# Editing a minibinder against a gamma-glutamylcyclotransferase family protein

The starting design is a 64-residue minibinder that rests two helices and a C-terminal tail against a gamma-glutamylcyclotransferase family protein from Planctomycetaceae.

Target sequence: MKPNNEKSNIASLIFVYGSLKRGFSLHHHLADHTFIGTAQTLPLYRLFDCGEYPALVDAATDGQCVKGEVYRVSKACQLQLDEVEGVDEGLYERREIRLATPYEDASVQAWFYLHPVAGLKDCGQEWP

Starting binder: QPLTPAERFEALKAKLLRAYEEGADSPEARARMAEVNKQMAVVFKQLRREKFGANGDDDDFLAF

Predicted complex (target, then binder):
Amino acid sequence: MKPNNEKSNIASLIFVYGSLKRGFSLHHHLADHTFIGTAQTLPLYRLFDCGEYPALVDAATDGQCVKGEVYRVSKACQLQLDEVEGVDEGLYERREIRLATPYEDASVQAWFYLHPVAGLKDCGQEWP
Amino acid sequence: QPLTPAERFEALKAKLLRAYEEGADSPEARARMAEVNKQMAVVFKQLRREKFGANGDDDDFLAF
């Protein structure tokens, strides 16, 4: 019987798929945090371009794998990203994302776009 | 009275939902929805500027 994960909630694993990735313009927000590895999702999602920001959404019937990176970040960093990216304003919500091996059993969170994406450009598997 | 950025953002979210509910299959409907999404991004950047002040680069928001 596994105990509750009370000690593990000080830091969180997050999956990033856009400008926070290494080599992209906003990566500096993760500079003091631990890069865990590259990753891709199970084929349950789609990634769209909202002109200036990515929109990751669930896709029940036509999902694709989305490529990105996993980081271990502080709770403070996670909450700061929530504020910056509009979780309180209803632009994104943070929730668990299902990743392929080796992360299939890990609790990893990502930010999901909350609004319709019809008409936006489909990015395929990777943010350009 | 002009709407605040927060009120404009809420109005744009509602407009996008209404557009989606009216049907998203035609090129015209898709273009309309894409435009509302772009307007939401502009207004959201204004909201972040108000919340966090002018010290940051405006392009440092809305990224994952």

The binder's first helix touches target E89, L91, H115 and P116. Its second runs from target G119, past Y113 and Y53, to V84, and its tail reaches target Y17, G18 and S19.

All structures and binding outcomes here are computed estimates, and none has been measured. Each round edits the binder and compares the result with the template, the best design so far.

## Round 1

Q: Binder N37 hydrogen-bonds to target Y113 and the P116 backbone, while binder L62 lies against target Y53. What follows from N to L at position 37 and L to K at position 62?

A: The predicted loss is large, and the model cannot place the binder reliably. Leucine cannot make asparagine's side-chain hydrogen bonds, a plausible cause, though the lysine may contribute.

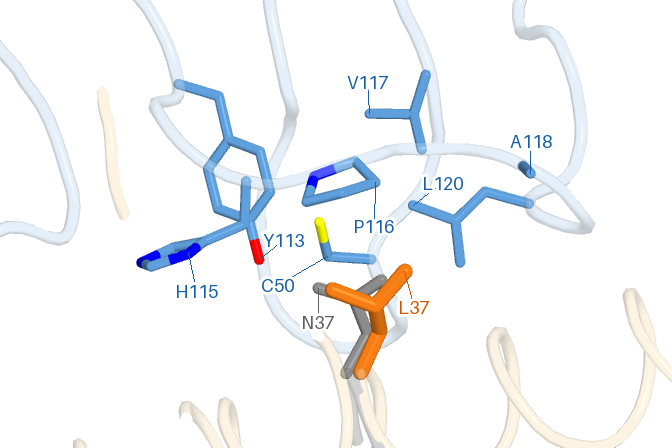
N to L at position 37 near target Y113, P116 and L120, with the old side chain gray, the new one orange and target residues blue. Each close-up shows one of several predicted models, with close polar atoms joined by dashes; a bond that most other predictions lack is treated as absent in the text.

## Round 2

Q: Binder A41 touches target Y53, and binder D59 sits near the like-charged target E52. How do A to E at position 41 and D to W at position 59 fare?

A: They are predicted to destabilize the complex greatly. W59 finds target H29, Q80, L81 and V84, but E41 brings its negative charge beside target E52. Repulsion there may outweigh a hydrogen bond to that residue's backbone.

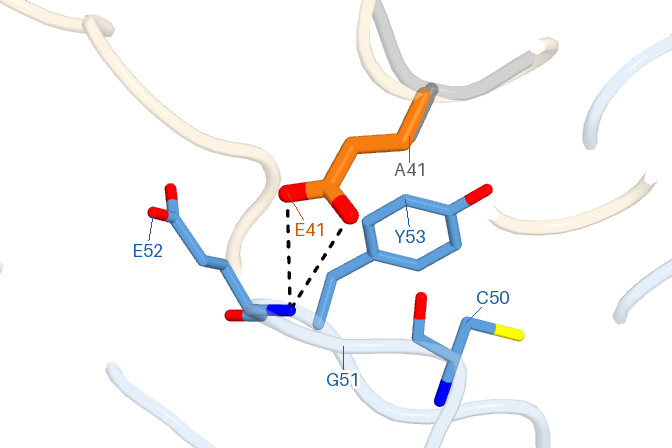
A to E at position 41, with target C50, E52 and Y53.

## Round 3

Q: Binder R48 forms a salt bridge with target E89, hydrogen-bonds to the E83 backbone and touches V84. Binder F61 only grazes the target. What about R to Y at position 48 and F to V at position 61?

A: This variant is expected to be a weaker binder. Both new residues touch target V84, but arginine's polar links disappear and binder F52 leaves V84. A rigid ring may fit position 48 poorly, though either edit could be responsible.

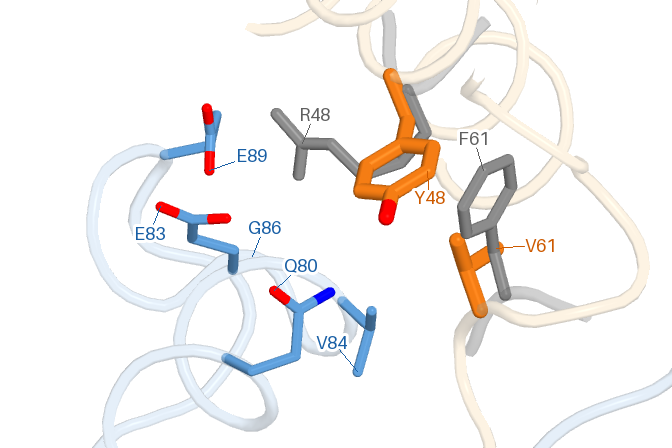
R to Y at position 48 and F to V at position 61, near target E83, V84 and E89.

## Round 4

Q: Binder D60 touches target L26, while binder A63 meets target S19, L26 and E85. What comes of D to E at position 60 and A to R at position 63?

A: The pair is predicted to be neutral, so the template stands. R63 reaches target Y53 and P54 and bonds backbone to backbone with S19, while E60 holds no lasting contact. Gains and losses may cancel.

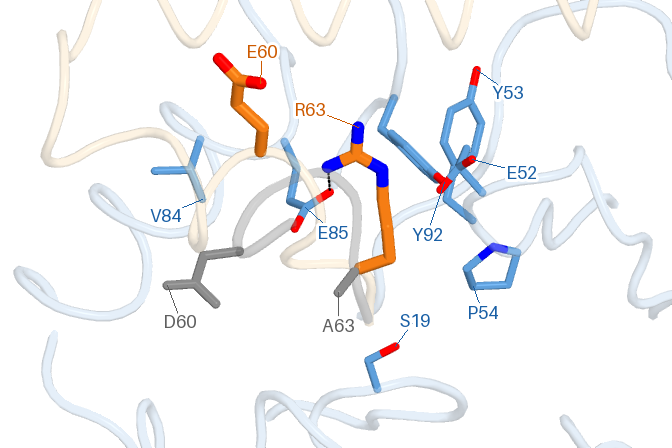
A to R at position 63 and D to E at position 60, with target S19, Y53, P54 and E85.

## Round 5

Q: Binder E10 brushes target E89, and binder F44 nestles among target E85, G86, E89 and L91. What happens with E to K at position 10 and F to N at position 44?

A: The predicted effect is strongly negative, with no dependable binding arrangement. Lysine might suit the nearby glutamate, but a small polar asparagine probably cannot cover the surface the phenyl ring covers.

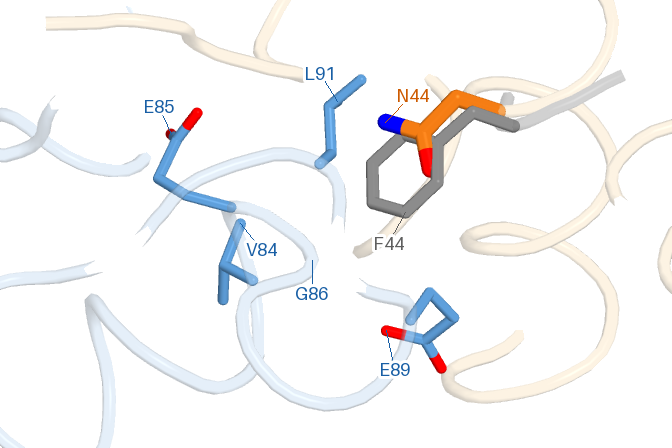
F to N at position 44, with target E85, G86, E89 and L91.

## Round 6

Q: Binder R30 lies against target G119, and binder F44 against the patch around G86 and L91. How do R to Y at position 30 and F to R at position 44 compare?

A: The result is a large predicted loss, and the binder's placement is uncertain. Arginine offers bulk and a charge complementary to nearby glutamates, but this patch may need a nonpolar face. The tyrosine's share is unknown.

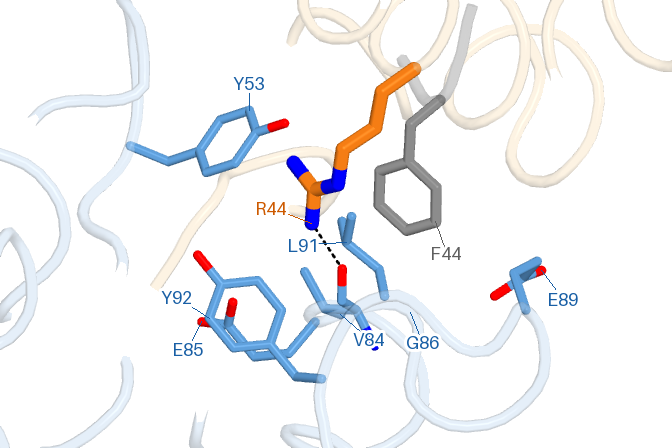
F to R at position 44, with target Y53, G86, E89 and L91.

## Round 7

Q: Binder L62 touches target Y53. Binder F64 bonds through its backbone to target Y17 and G18 and touches Y17, E85, Y92 and W111. What do L to A at position 62 and F to A at position 64 do?

A: Together they are predicted to stabilize the complex, and both enter the template. A64 keeps the backbone bonds and adds one to target E85, while A62 makes little contact. The second helix also gains contacts with target C50 and L120. Smaller tail residues may let the whole binder settle more closely.

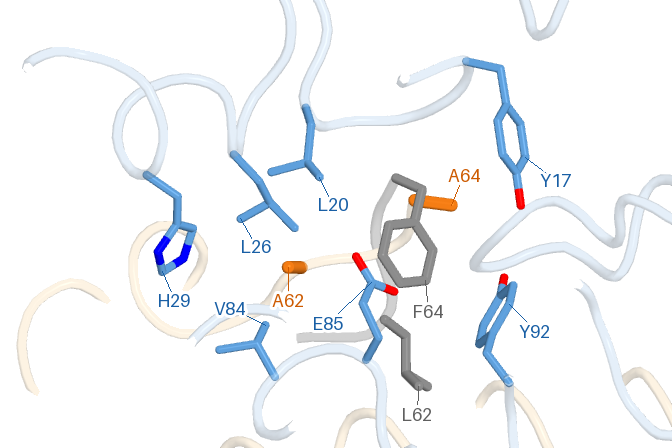
F to A at position 64 and L to A at position 62, with target Y17, V84, E85 and Y92.

## Round 8

Q: Binder K45 now rests against target E52. Binder R48 hydrogen-bonds to the target's E83 and V84 backbones and pairs with E89. What results from K to N at position 45 and R to L at position 48?

A: No appreciable change is predicted, and neither edit is kept. N45 hydrogen-bonds to target E52, and L48 retains only the contact with V84. Arginine's polar links therefore look dispensable.

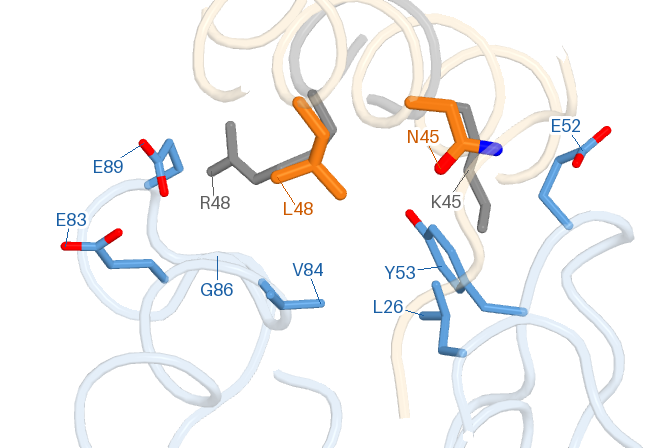
R to L at position 48 and K to N at position 45, with target E52, V84 and E89.

## Round 9

Q: Binder A34 sits against target G119 and L120, and binder M40 against target H115. What is the effect of A to Y at position 34 and M to A at position 40?

A: A much weaker binder is expected. Y34 touches only target L120, A40 loses H115, and binder N37 no longer rests against target Y113. The ring may push the helix away, while the shorter residue may leave a gap.

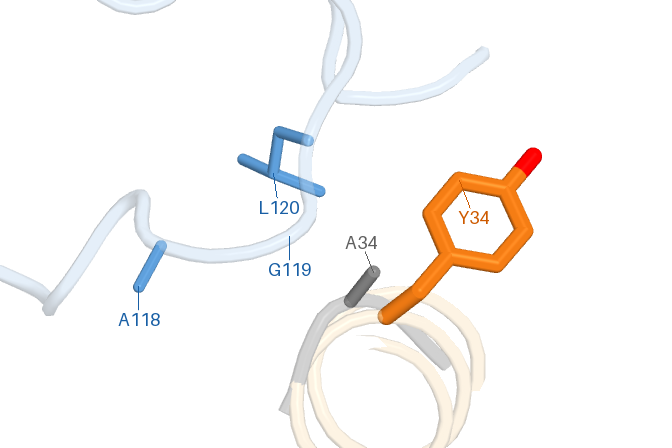
A to Y at position 34, beside target A118, G119 and L120.

## Round 10

Q: Binder F44 now contacts target Y53, G86 and L91, while binder D58 skims target H28. How does the template respond to F to R at position 44 and D to F at position 58?

A: The pair is predicted to be highly deleterious, and no trustworthy structure of the complex emerges. Arginine at 44 accompanies the same outcome as in round 6 with a different partner, making it the likelier cause.

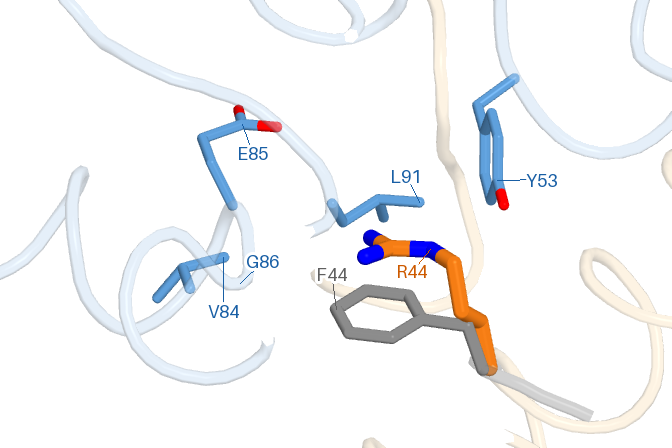
F to R at position 44, with the variant overlaid on the earlier design's pose near target Y53, G86 and L91.

## Round 11

Q: Binder A41 fits against target C50, E52 and Y53, and binder A62 lightly brushes target L26, V84 and E85. What about A to K at position 41 and A to F at position 62?

A: A large loss is predicted. K41 forms a salt bridge with target E52, and F62 reaches Y53 and L91, but binder A34 loses target G119 and L120. With both charges at 41 now appearing in large predicted losses, size may matter more than charge.

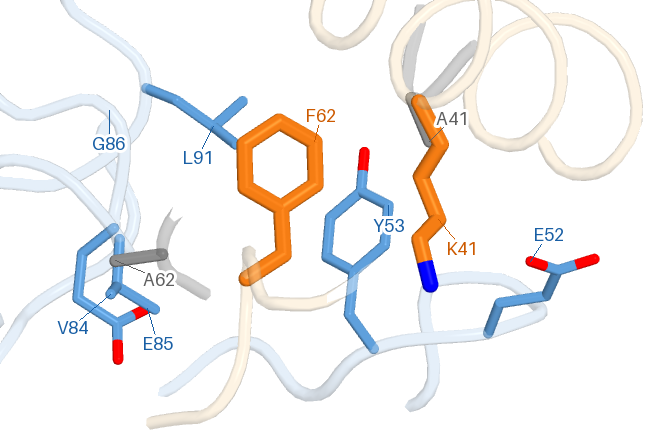
A to F at position 62 and A to K at position 41, with the old binder overlaid on the new pose near target E52, Y53 and L91.

## Round 12

Q: Binder F44 covers target Y53, G86 and L91, beside binder R48 and its links to target E83, V84 and E89. What follows from F to R at position 44 and R to H at position 48?

A: The edits are predicted to destabilize the complex severely, leaving its geometry unresolved. Losing the phenyl ring is again the probable reason, so little can be inferred about histidine.

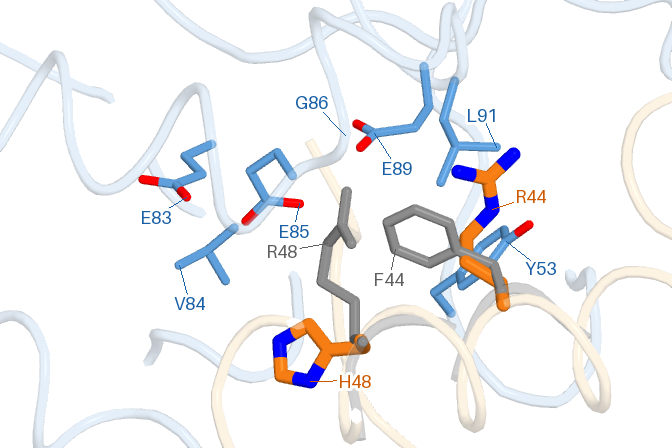
F to R at position 44 and R to H at position 48, with the variant overlaid on the earlier design's pose near target V84, E89 and L91.

## Round 13

Q: Binder R48 engages target E83, V84 and E89, and binder A63 shares a backbone hydrogen bond with target S19. How do R to M at position 48 and A to L at position 63 fare?

A: This is a predicted gain, and both edits join the template. M48 lies against target V84. L63 keeps its backbone bond, adds one to target E85 and nestles against S19 and L20, while binder A62 gains a backbone bond to V84. Nonpolar contact and a better anchored tail may explain the result, though neither edit is tested alone.

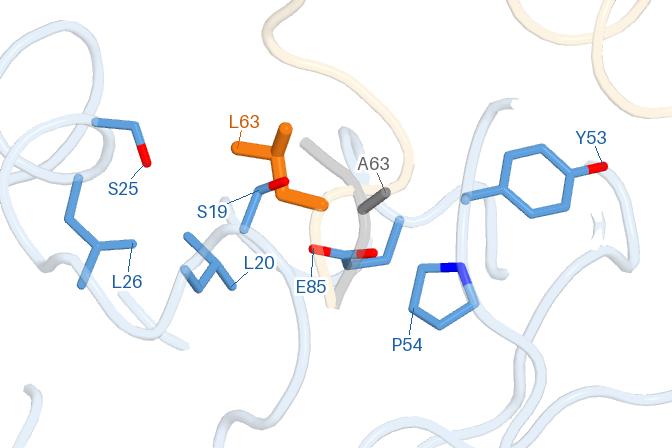
A to L at position 63, with target S19, L20 and E85.

## Round 14

Q: Binder L47 touches target E89, and binder L63 sits against target S19 and L20. What comes of L to Y at position 47 and L to V at position 63?

A: The predicted effect is negligible, and the template is unchanged. Y47 hydrogen-bonds to target E89, and V63 preserves leucine's contacts while adding a backbone bond to L20. Either branched nonpolar residue seems to suit position 63.

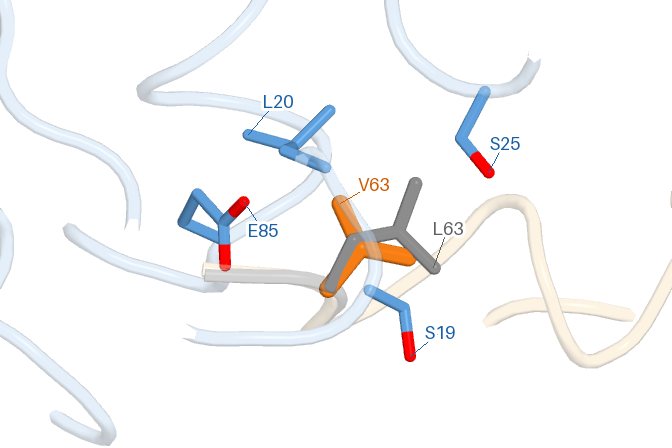
L to V at position 63, with target S19, L20, S25 and E85.

## Round 15

Q: Binder M33 touches target A118, and binder A41 lies close to target C50, E52 and Y53. What happens with M to R at position 33 and A to L at position 41?

A: The variant is expected to bind far more weakly. R33 finds no stable partner, L41 keeps only target Y53, and binder A34 loses G119 and L120. Even an uncharged residue at 41 may lever the helix away if it is larger than alanine.

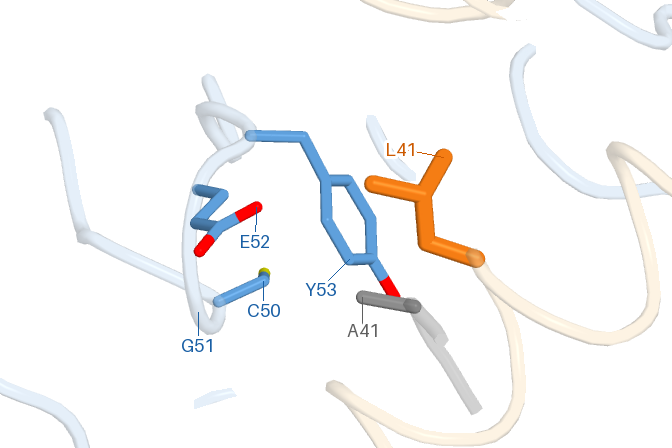
A to L at position 41, with target C50, E52 and Y53.

## Round 16

Q: Binder K13 hydrogen-bonds to the target's E89 backbone and touches H115, while binder R30 meets target G119. What do K to A at position 13 and R to H at position 30 do?

A: They are predicted to be neutral and are not carried forward. H30 still meets target G119, while A13 loses the hydrogen bond and only grazes H115. Lysine's contacts appear to contribute little.

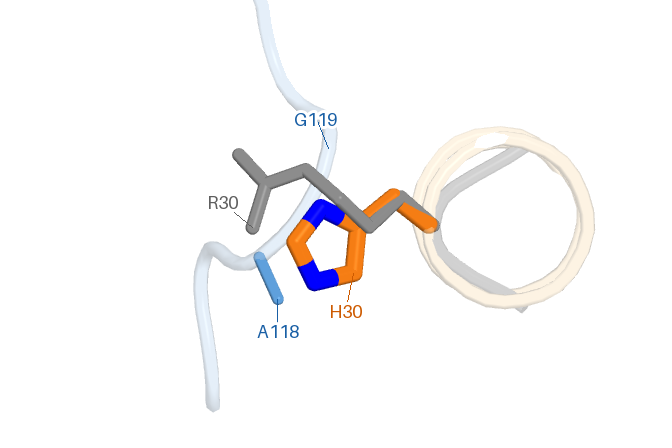
R to H at position 30, beside target A118 and G119.

## What the target wants

The best design comes from round 13 and is expected to be a much stronger binder than the start. It carries R to M at position 48, L to A at position 62, A to L at position 63 and F to A at position 64.

Final binder: QPLTPAERFEALKAKLLRAYEEGADSPEARARMAEVNKQMAVVFKQLMREKFGANGDDDDFALA

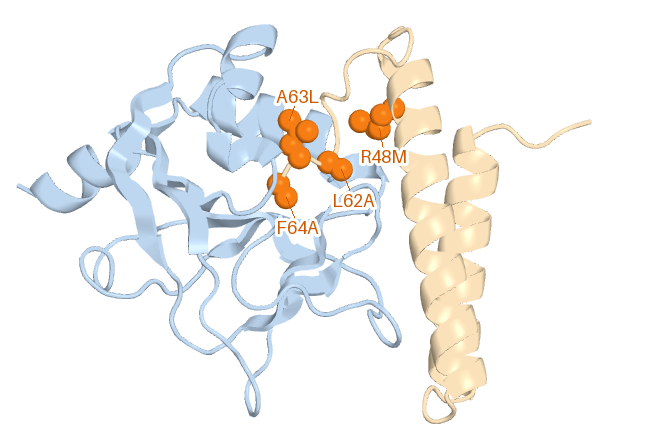
The whole final complex, with the target pale blue, the binder pale orange and side chains that differ from the start as orange spheres.

Because the edits come in pairs, preferences at single positions remain inferences. On the second helix, the predictions favor phenylalanine at 44 against target Y53, G86, E89 and L91, and asparagine at 37 bonding to target Y113 and P116. They favor alanine at 34 and 41, where the helix runs close to the target, and accept methionine or leucine at 48 against target V84.

In the tail, they favor alanine at 62 and 64 around leucine or valine at 63, with backbone hydrogen bonds to target Y17, G18, S19, V84 and E85.

The predictions argue against polar or charged residues at 44, bulk at 34 or 41, and removing the hydrogen bonds at 37. A new salt bridge seems a poor trade if it unseats the helix.